A lone glutamate stood out among the valines, leucines and alanines of this site on a bacterial guanine deaminase. Our starting point against it was a minibinder of 92 residues, arranged in two helices.

The target: MSDADHRRWLAQAVDLALENLRAGGRPFGAVLVKDGVVVATGVNRMLATCDPSSHAEMEALRQAGPALGTVDLSGSVLYASGHPCPMCLAAAVMTRVAAVYYAFTNSDAEPYGFSSAAAYAALGVRTDPAPLPLKQLDVPGRTAADLYGG

The starting binder: SEERRRMILRIIAHYLKQYPRDIVQAVEDFKRRLAREKRRYLRRKLEEDPEEAEEEYRRAVARAKRQLVDALEFIRRTFILLLEQAIEALAQ

Here is the predicted structure of the unmutated complex.
Amino acid sequence: MSDADHRRWLAQAVDLALENLRAGGRPFGAVLVKDGVVVATGVNRMLATCDPSSHAEMEALRQAGPALGTVDLSGSVLYASGHPCPMCLAAAVMTRVAAVYYAFTNSDAEPYGFSSAAAYAALGVRTDPAPLPLKQLDVPGRTAADLYGG
Amino acid sequence: SEERRRMILRIIAHYLKQYPRDIVQAVEDFKRRLAREKRRYLRRKLEEDPEEAEEEYRRAVARAKRQLVDALEFIRRTFILLLEQAIEALAQ
């Protein structure tokens, strides 16, 4: 798949995050793709469910298994609006997701209080090297201020 | 390929089954929210300013209704998006 394909699905994840924000949720979205097909999507549902683990990536992963009929997500690619937190990164590793792409960094999120950098530091989890392919791509026409600035 | 086509059909079947479950869950979340707001209102009415308690309750109910509508719209849009992308993929 080309960088243009990755940016397209990443833009979808960002647009889901923006829609979730308008609905009163936290501004996080995710899309999981296998063989060029969207298998599942997710948004942060922590506030809606009172479940502190209901991150967008987690929601997408929870739906992907039943949609594919397997707990093994090999060959799938996860697209997240922001840098995955350590919980979501671990879930991607354990489910055998092939790669994670994200649009906004923890530095982008830090001024708005949405960075997961402190969690990485607290756990001692490194992202260089990352435990799976973890790549940032810019999504033209979407900004951190639009997403996190409310 | 036949394997890819079978995967796509499985995805469609899953979301056809999941859609009504998502709707029911959103309604149940809304009902639980209303029950909590009613209990909070009744407590505050007795222990604090009744007029202020009623105004806060009205605002809380209005917020809960807006959140339900937005959740249902999100569930609908997501379902349609998945179907459209699956149909497009079958055509390839």

Nothing here was made or assayed; every structure and binding effect was computed. Each round mutated the incumbent, the best binder so far, and was judged against it.

## Round 1: Positions 11 and 81

We began with Ile11Lys and Leu81Pro. Ile11, on the binder's first helix, packed against the target's Val39, Ala67 and Leu68; Leu81, on the second, grazed the target's Gln12. Modeling suggested that the binder lost much of its affinity.

No reliable pose emerged. Lysine may have brought charge into a greasy patch, or proline may have disrupted the helix.

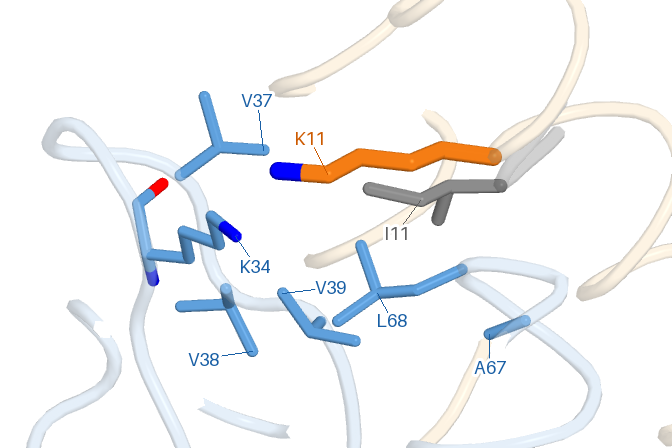
Ile11Lys, laid onto the earlier pose near target Val39, Ala67 and Leu68, with the old side chain gray, the new orange and target residues blue. In every panel, a dashed line is a polar contact in that particular model; a bond that most other predictions lack is treated as absent in the text.

## Round 2: Positions 82 and 85

Next came Leu82Glu and Gln85Tyr. Both original residues rested on the target's Val38, and Gln85 hydrogen-bonded to its Gln12. According to the model, the pair likely diminished binding, and the incumbent stayed.

Glu82 hydrogen-bonded to target Thr41, while Tyr85 packed on Gln12, Val38 and Thr41. The new contacts apparently did not repay losing the Gln12 bond and binder Asp70's packing on target Ala23.

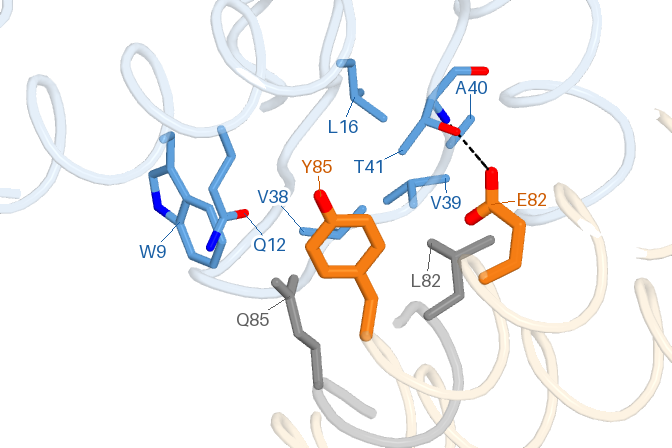
Gln85Tyr and Leu82Glu beside target Gln12, Val38 and Thr41.

## Round 3: Positions 11 and 77

Ile11Phe altered the binder's contact with target Val39, Ala67 and Leu68, and Arg77Ile replaced its salt bridge to that glutamate, Glu19. The variant was probably a far worse binder, by prediction.

It could not be placed with confidence. A crowded ring or the missing charge pair could have been responsible.

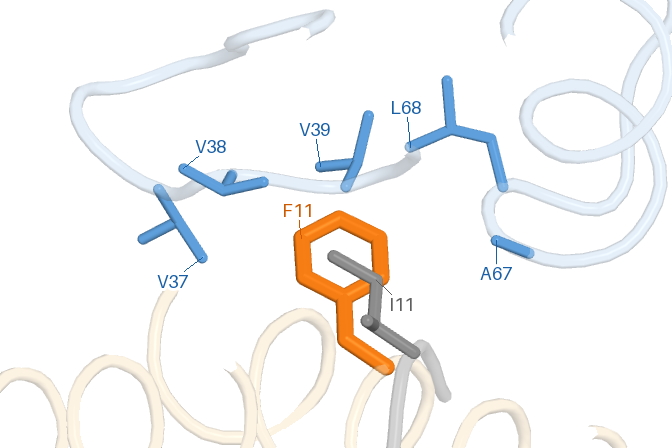
Ile11Phe near target Val39, Ala67 and Leu68.

## Round 4: Positions 4 and 8

The binder was changed by Arg4Trp and Ile8Ala. Arg4 had hydrogen-bonded to the backbone of target Asp35, and Ile8 had packed on target Val37. What followed was a predicted impairment.

Neither replacement kept a steady contact, and the bond to target Gln12 disappeared. Despite gains elsewhere, the start of this helix seemed to have lost its foothold.

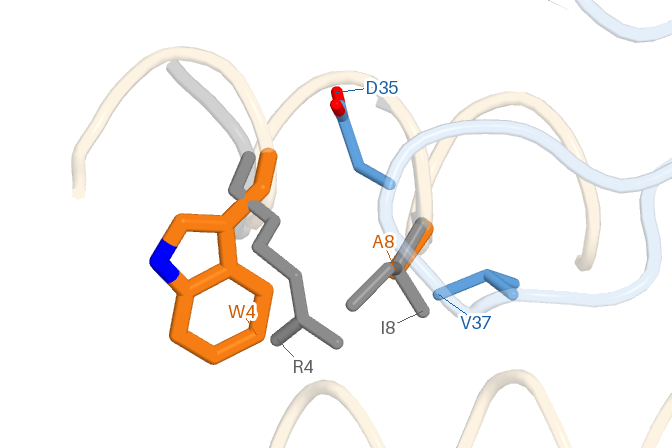
Arg4Trp and Ile8Ala beside target Asp35 and Val37.

## Round 5: Positions 14 and 74

Consider His14Leu with Phe74Tyr. His14 hydrogen-bonded to the target's Gln63 and packed on its Pro66 and Ala67; Phe74 lay against its Leu16 and Val43. Computed engagement was greatly reduced relative to the incumbent.

The model found no dependable arrangement. Leucine could not supply histidine's hydrogen bond, and tyrosine's hydroxyl may have been unwelcome on a nonpolar surface.

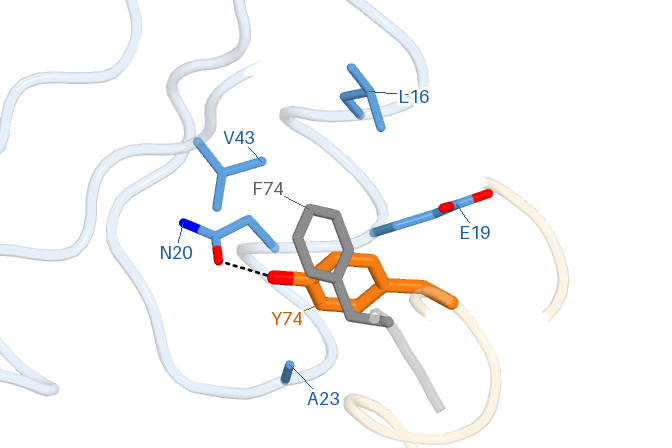
Phe74Tyr near target Leu16, Glu19 and Val43.

## Round 6: Positions 85 and 89

Gln85Leu and Ala89Met lay near the binder's end. Gln85 contacted target Gln12 and Val38, while Ala89 brushed target Val37. The predicted outcome for engagement was a large loss.

No pose was trustworthy. Perhaps the glutamine's hydrogen bonding mattered, or methionine lacked room.

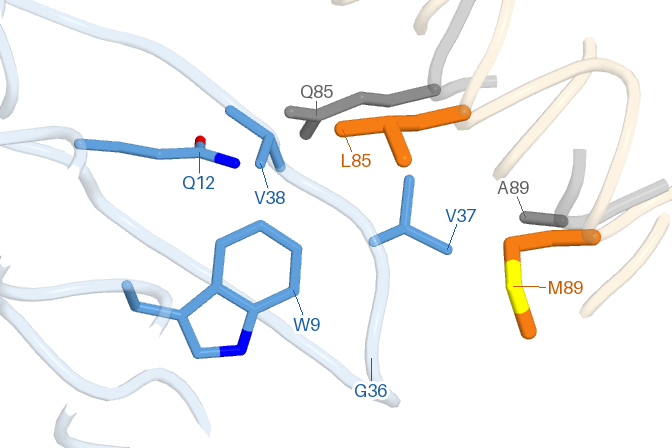
Gln85Leu and Ala89Met near target Gln12, Val37 and Val38.

## Round 7: Positions 15 and 70

We turned to Tyr15His and Asp70Phe. Tyr15 hydrogen-bonded to the backbone of target Val39, and Asp70 packed on target Ala23. Modeling suggested that the binder gained affinity, and this variant became the incumbent.

His15 preserved the backbone bond, and Phe70 covered target Arg22 and Ala23, though binder Ile11 left target Ala67. A ring plausibly suited alanine and arginine's hydrocarbon stem better than a carboxylate did, but either mutation could have contributed.

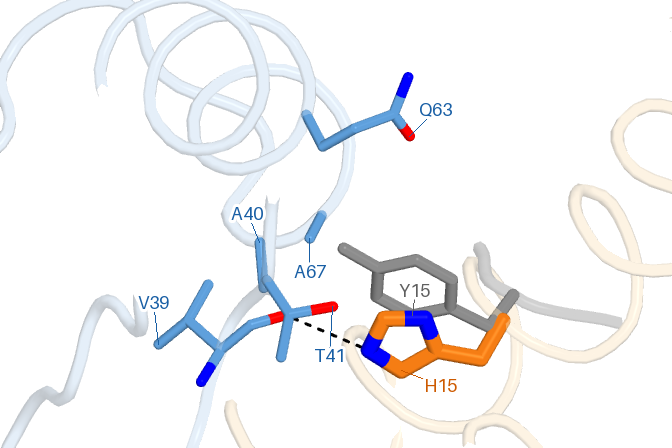
Tyr15His beside target Val39, Thr41 and Gln63.

## Round 8: Positions 67 and 81

Gln67His was paired with Leu81Asn. The binder's Gln67 packed on target Ala23 and Gly24, whereas Leu81 scarcely reached target Gln12. By the model's account, binding was likely enhanced, and both mutations were carried forward.

His67 kept the same partners, Asn81 had no steady contact, and binder Gln85 lost its Gln12 bond. These contacts did not explain the gain.

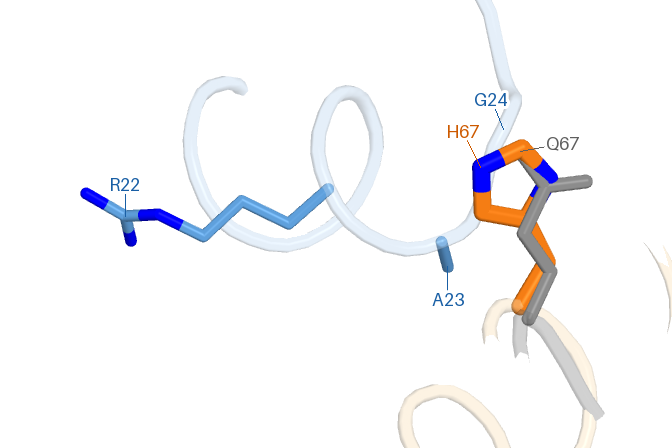
Gln67His beside target Arg22, Ala23 and Gly24.

## Round 9: Positions 82 and 89

Then came Leu82Tyr and Ala89Gly. Leu82 now only skimmed target Val38 and Val39, as Ala89 did Val37. The prediction was a probably neutral change, so neither was kept.

Tyr82 packed on target Ala40 and hydrogen-bonded to Thr41, while Gly89 made no lasting contact. Any benefit may have been offset by glycine's poor helix propensity, or by binder Arg77 approaching the like-charged target Arg22.

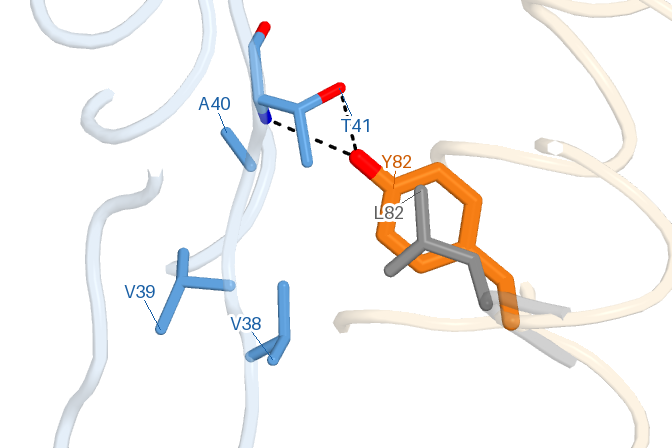
Leu82Tyr beside target Val38, Ala40 and Thr41.

## Round 10: Positions 32 and 91

The binder received Arg32Ala and Ala91Arg. Arg32 had grazed target Ala48 and Thr49; Ala91 had no regular partner. No net effect on binding was predicted, and the incumbent stood.

Neither new residue engaged the target, consistent with both positions being peripheral.

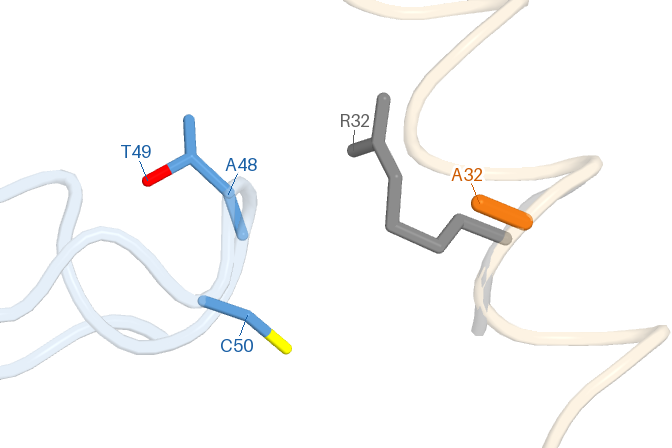
Arg32Ala near target Ala48, Thr49 and Cys50.

## Round 11: Positions 25 and 85

Now take Gln25Glu and Gln85Asn. Gln25 just reached target Arg45, while Gln85 packed on target Val38 and hydrogen-bonded to its backbone. Modeled engagement fell below the incumbent's.

Yet Glu25 formed a salt bridge with Arg45, and Asn85 kept the Val38 contacts. The contacts left this loss unexplained; an added salt bridge was no guarantee.

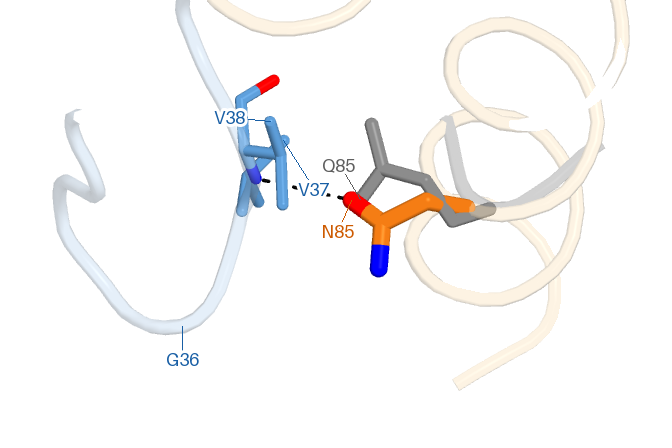
Gln85Asn beside target Val37 and Val38.

## Round 12: Positions 68 and 81

Leu68His and Asn81Gln changed binder residues that had no steady target contact. The computed outcome was an improvement, giving us a new incumbent.

His68 still lacked a partner, and Gln81 brushed target Gln12. However, binder Gln85 regained its Gln12 bond, and Ala89 packed on target Val37. The effect may have been indirect, with glutamine supporting the helix better than asparagine.

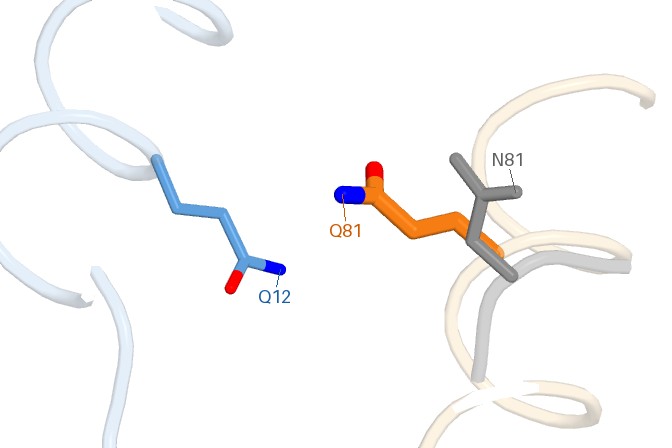
Asn81Gln near target Gln12.

## Round 13: Positions 11 and 77

Ile11Tyr came with Arg77His. Ile11 packed on target Val39 and Leu68; Arg77 paired with target Glu19, close to Arg22. Modeling suggested a steep loss of affinity.

Tyr11 contacted target Val37, Val39 and Ala67, but His77 held nothing steadily. Binder Arg36 also left target Leu47 and Cys50, and Phe74 left Asn20. Shorter and mostly uncharged, histidine probably could not replace the salt bridge, though tyrosine may have shared the blame.

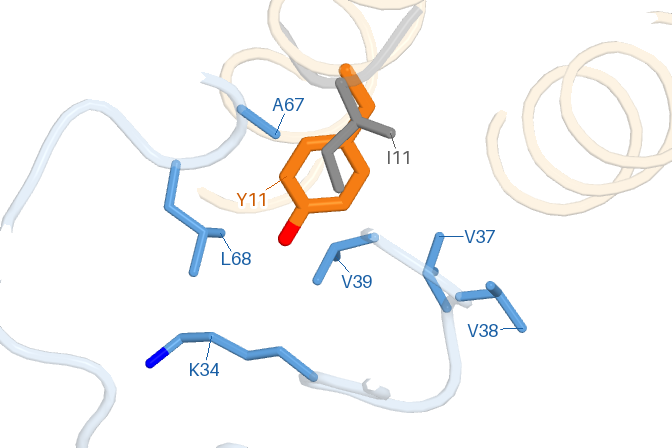
Ile11Tyr among target Val37, Val39, Ala67 and Leu68.

## Round 14: Positions 74 and 79

Phe74Leu was joined by Phe79Tyr. Phe74 covered target Leu16, Glu19, Asn20 and Val43, while Phe79 had no stable contact. The model indicated that binding was likely unaffected, so the incumbent remained.

Leu74 kept those partners except Leu16, and Tyr79 stayed unengaged. A smaller hydrophobic side chain apparently sufficed at 74.

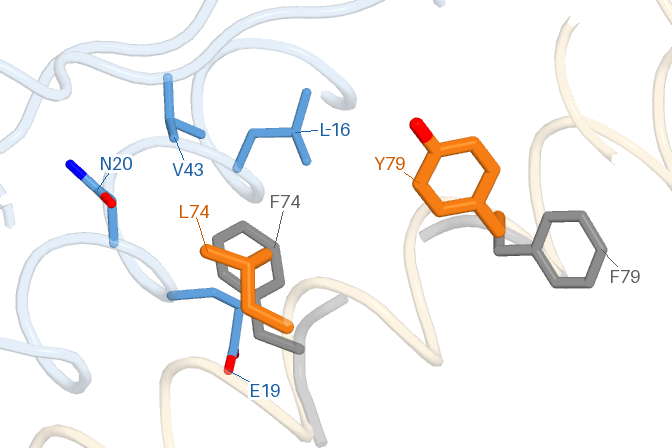
Phe74Leu and Phe79Tyr, with target Leu16, Glu19, Asn20 and Val43.

## Round 15: Positions 11 and 81

Ile11Tyr returned, with Gln81Glu. Ile11 sat on target Val39 and Leu68, and Gln81 lightly touched target Gln12. The prediction pointed to a much poorer binder.

No convincing pose appeared. Since Arg77 was intact this time, suspicion fell on the bulky ring at 11, although the new charge at 81 could not be cleared.

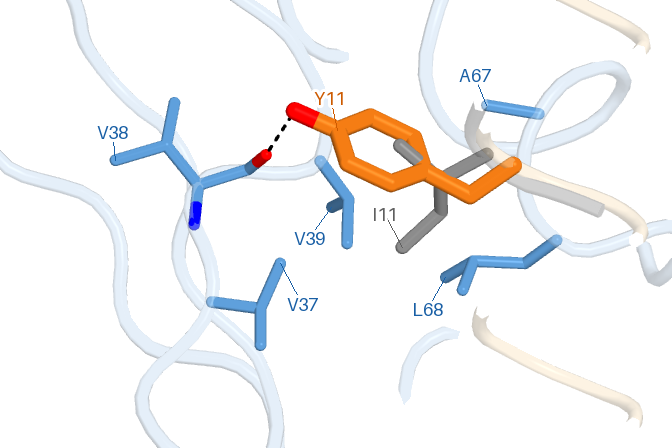
Ile11Tyr near target Val39, Ala67 and Leu68.

## Round 16: Positions 11 and 77

The binder was changed by Ile11Val and Arg77Phe, at its contact with target Val39 and Leu68 and its salt bridge to Glu19. Impaired binding followed in the model.

Val11 reached only Val39, Phe77 found no steady partner, and binder Ala89 left target Val37. Valine may have underfilled the patch, and phenylalanine offered the glutamate no charge.

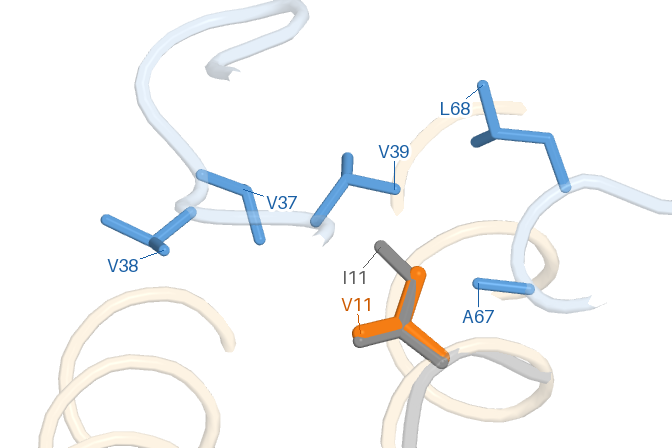
Ile11Val beside target Val39 and Leu68.

## Round 17: Positions 10 and 71

We moved to Arg10Gln and Ala71Met. Arg10 lay along target Ala67, Leu68 and Gly69, and Ala71 skimmed target Ala23. Predicted engagement was comparable to that of the incumbent, which stayed.

Gln10 retained only Leu68, while Met71 reached target Val43 and Arg45. Binder Ile11 lost Val39, and His14 its bond to Gln63. Gains and losses seemed to cancel.

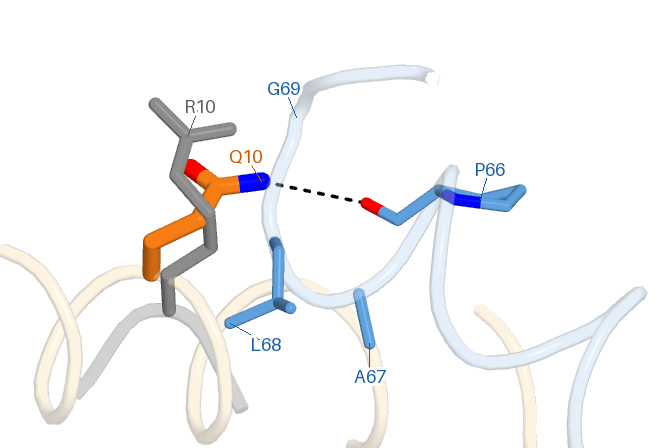
Arg10Gln near target Ala67, Leu68 and Gly69.

## Round 18: Positions 67 and 77

His67Tyr accompanied Arg77His. The binder's His67 packed on target Ala23 and Gly24, and Arg77 paired with target Glu19. The expected outcome for engagement was a large loss.

Tyr67 added target Ala48, but His77 hardly reached Glu19. As in round 13, binder Arg36 lost its Leu47 bond and Phe74 left Asn20, implicating the shared Arg77His.

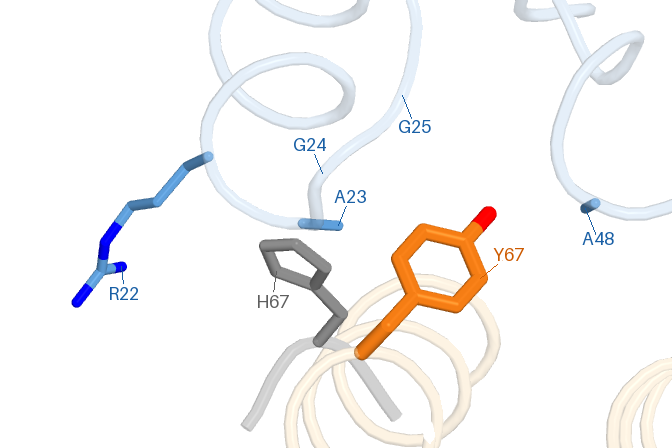
His67Tyr beside target Ala23, Gly24 and Ala48.

## The design and the site

The best design was the round 12 incumbent, predicted to bind far better than the start, with a confidently modeled interface. It carried Tyr15His, Gln67His, Leu68His, Asp70Phe and, by way of asparagine, Leu81Gln.

Its sequence: SEERRRMILRIIAHHLKQYPRDIVQAVEDFKRRLAREKRRYLRRKLEEDPEEAEEEYRRAVARAKRHHVFALEFIRRTFIQLLEQAIEALAQ

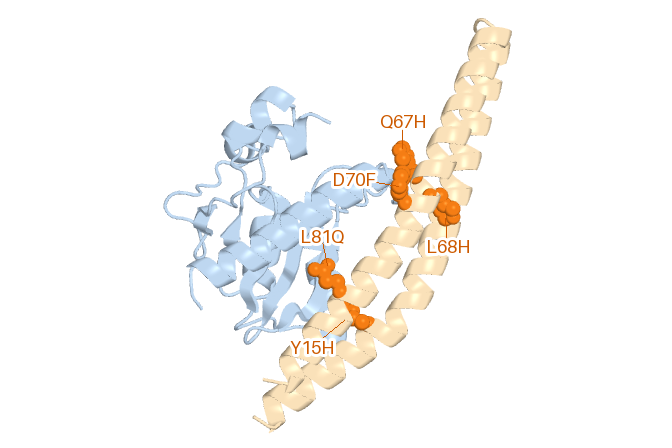
The final complex, with the target pale blue, the binder pale orange and side chains differing from the start as orange spheres.

So what did this target want? Mutations always came in pairs, so individual preferences remained inferences. On the binder's first helix, the predictions favored isoleucine at 11 against target Val39 and Leu68, with Ile8 on Val37. Hydrogen bonds surrounded that hydrophobic patch, from binder Arg4, His14 and His15 to target Asp35, Gln63 and Val39 respectively. Farther along, binder Asp29 paired with target Arg45, and Arg36 bonded to the backbone of Leu47.

On the second helix, they favored arginine at 77 facing target Glu19, phenylalanine or leucine at 74 over Val43, histidine at 67 and phenylalanine at 70 around Ala23, and glutamine at 85 beside Gln12 and Val38. They weighed against rings or charge at 11, proline within the helix, replacing Gln85 and giving up the salt bridge to that lone glutamate.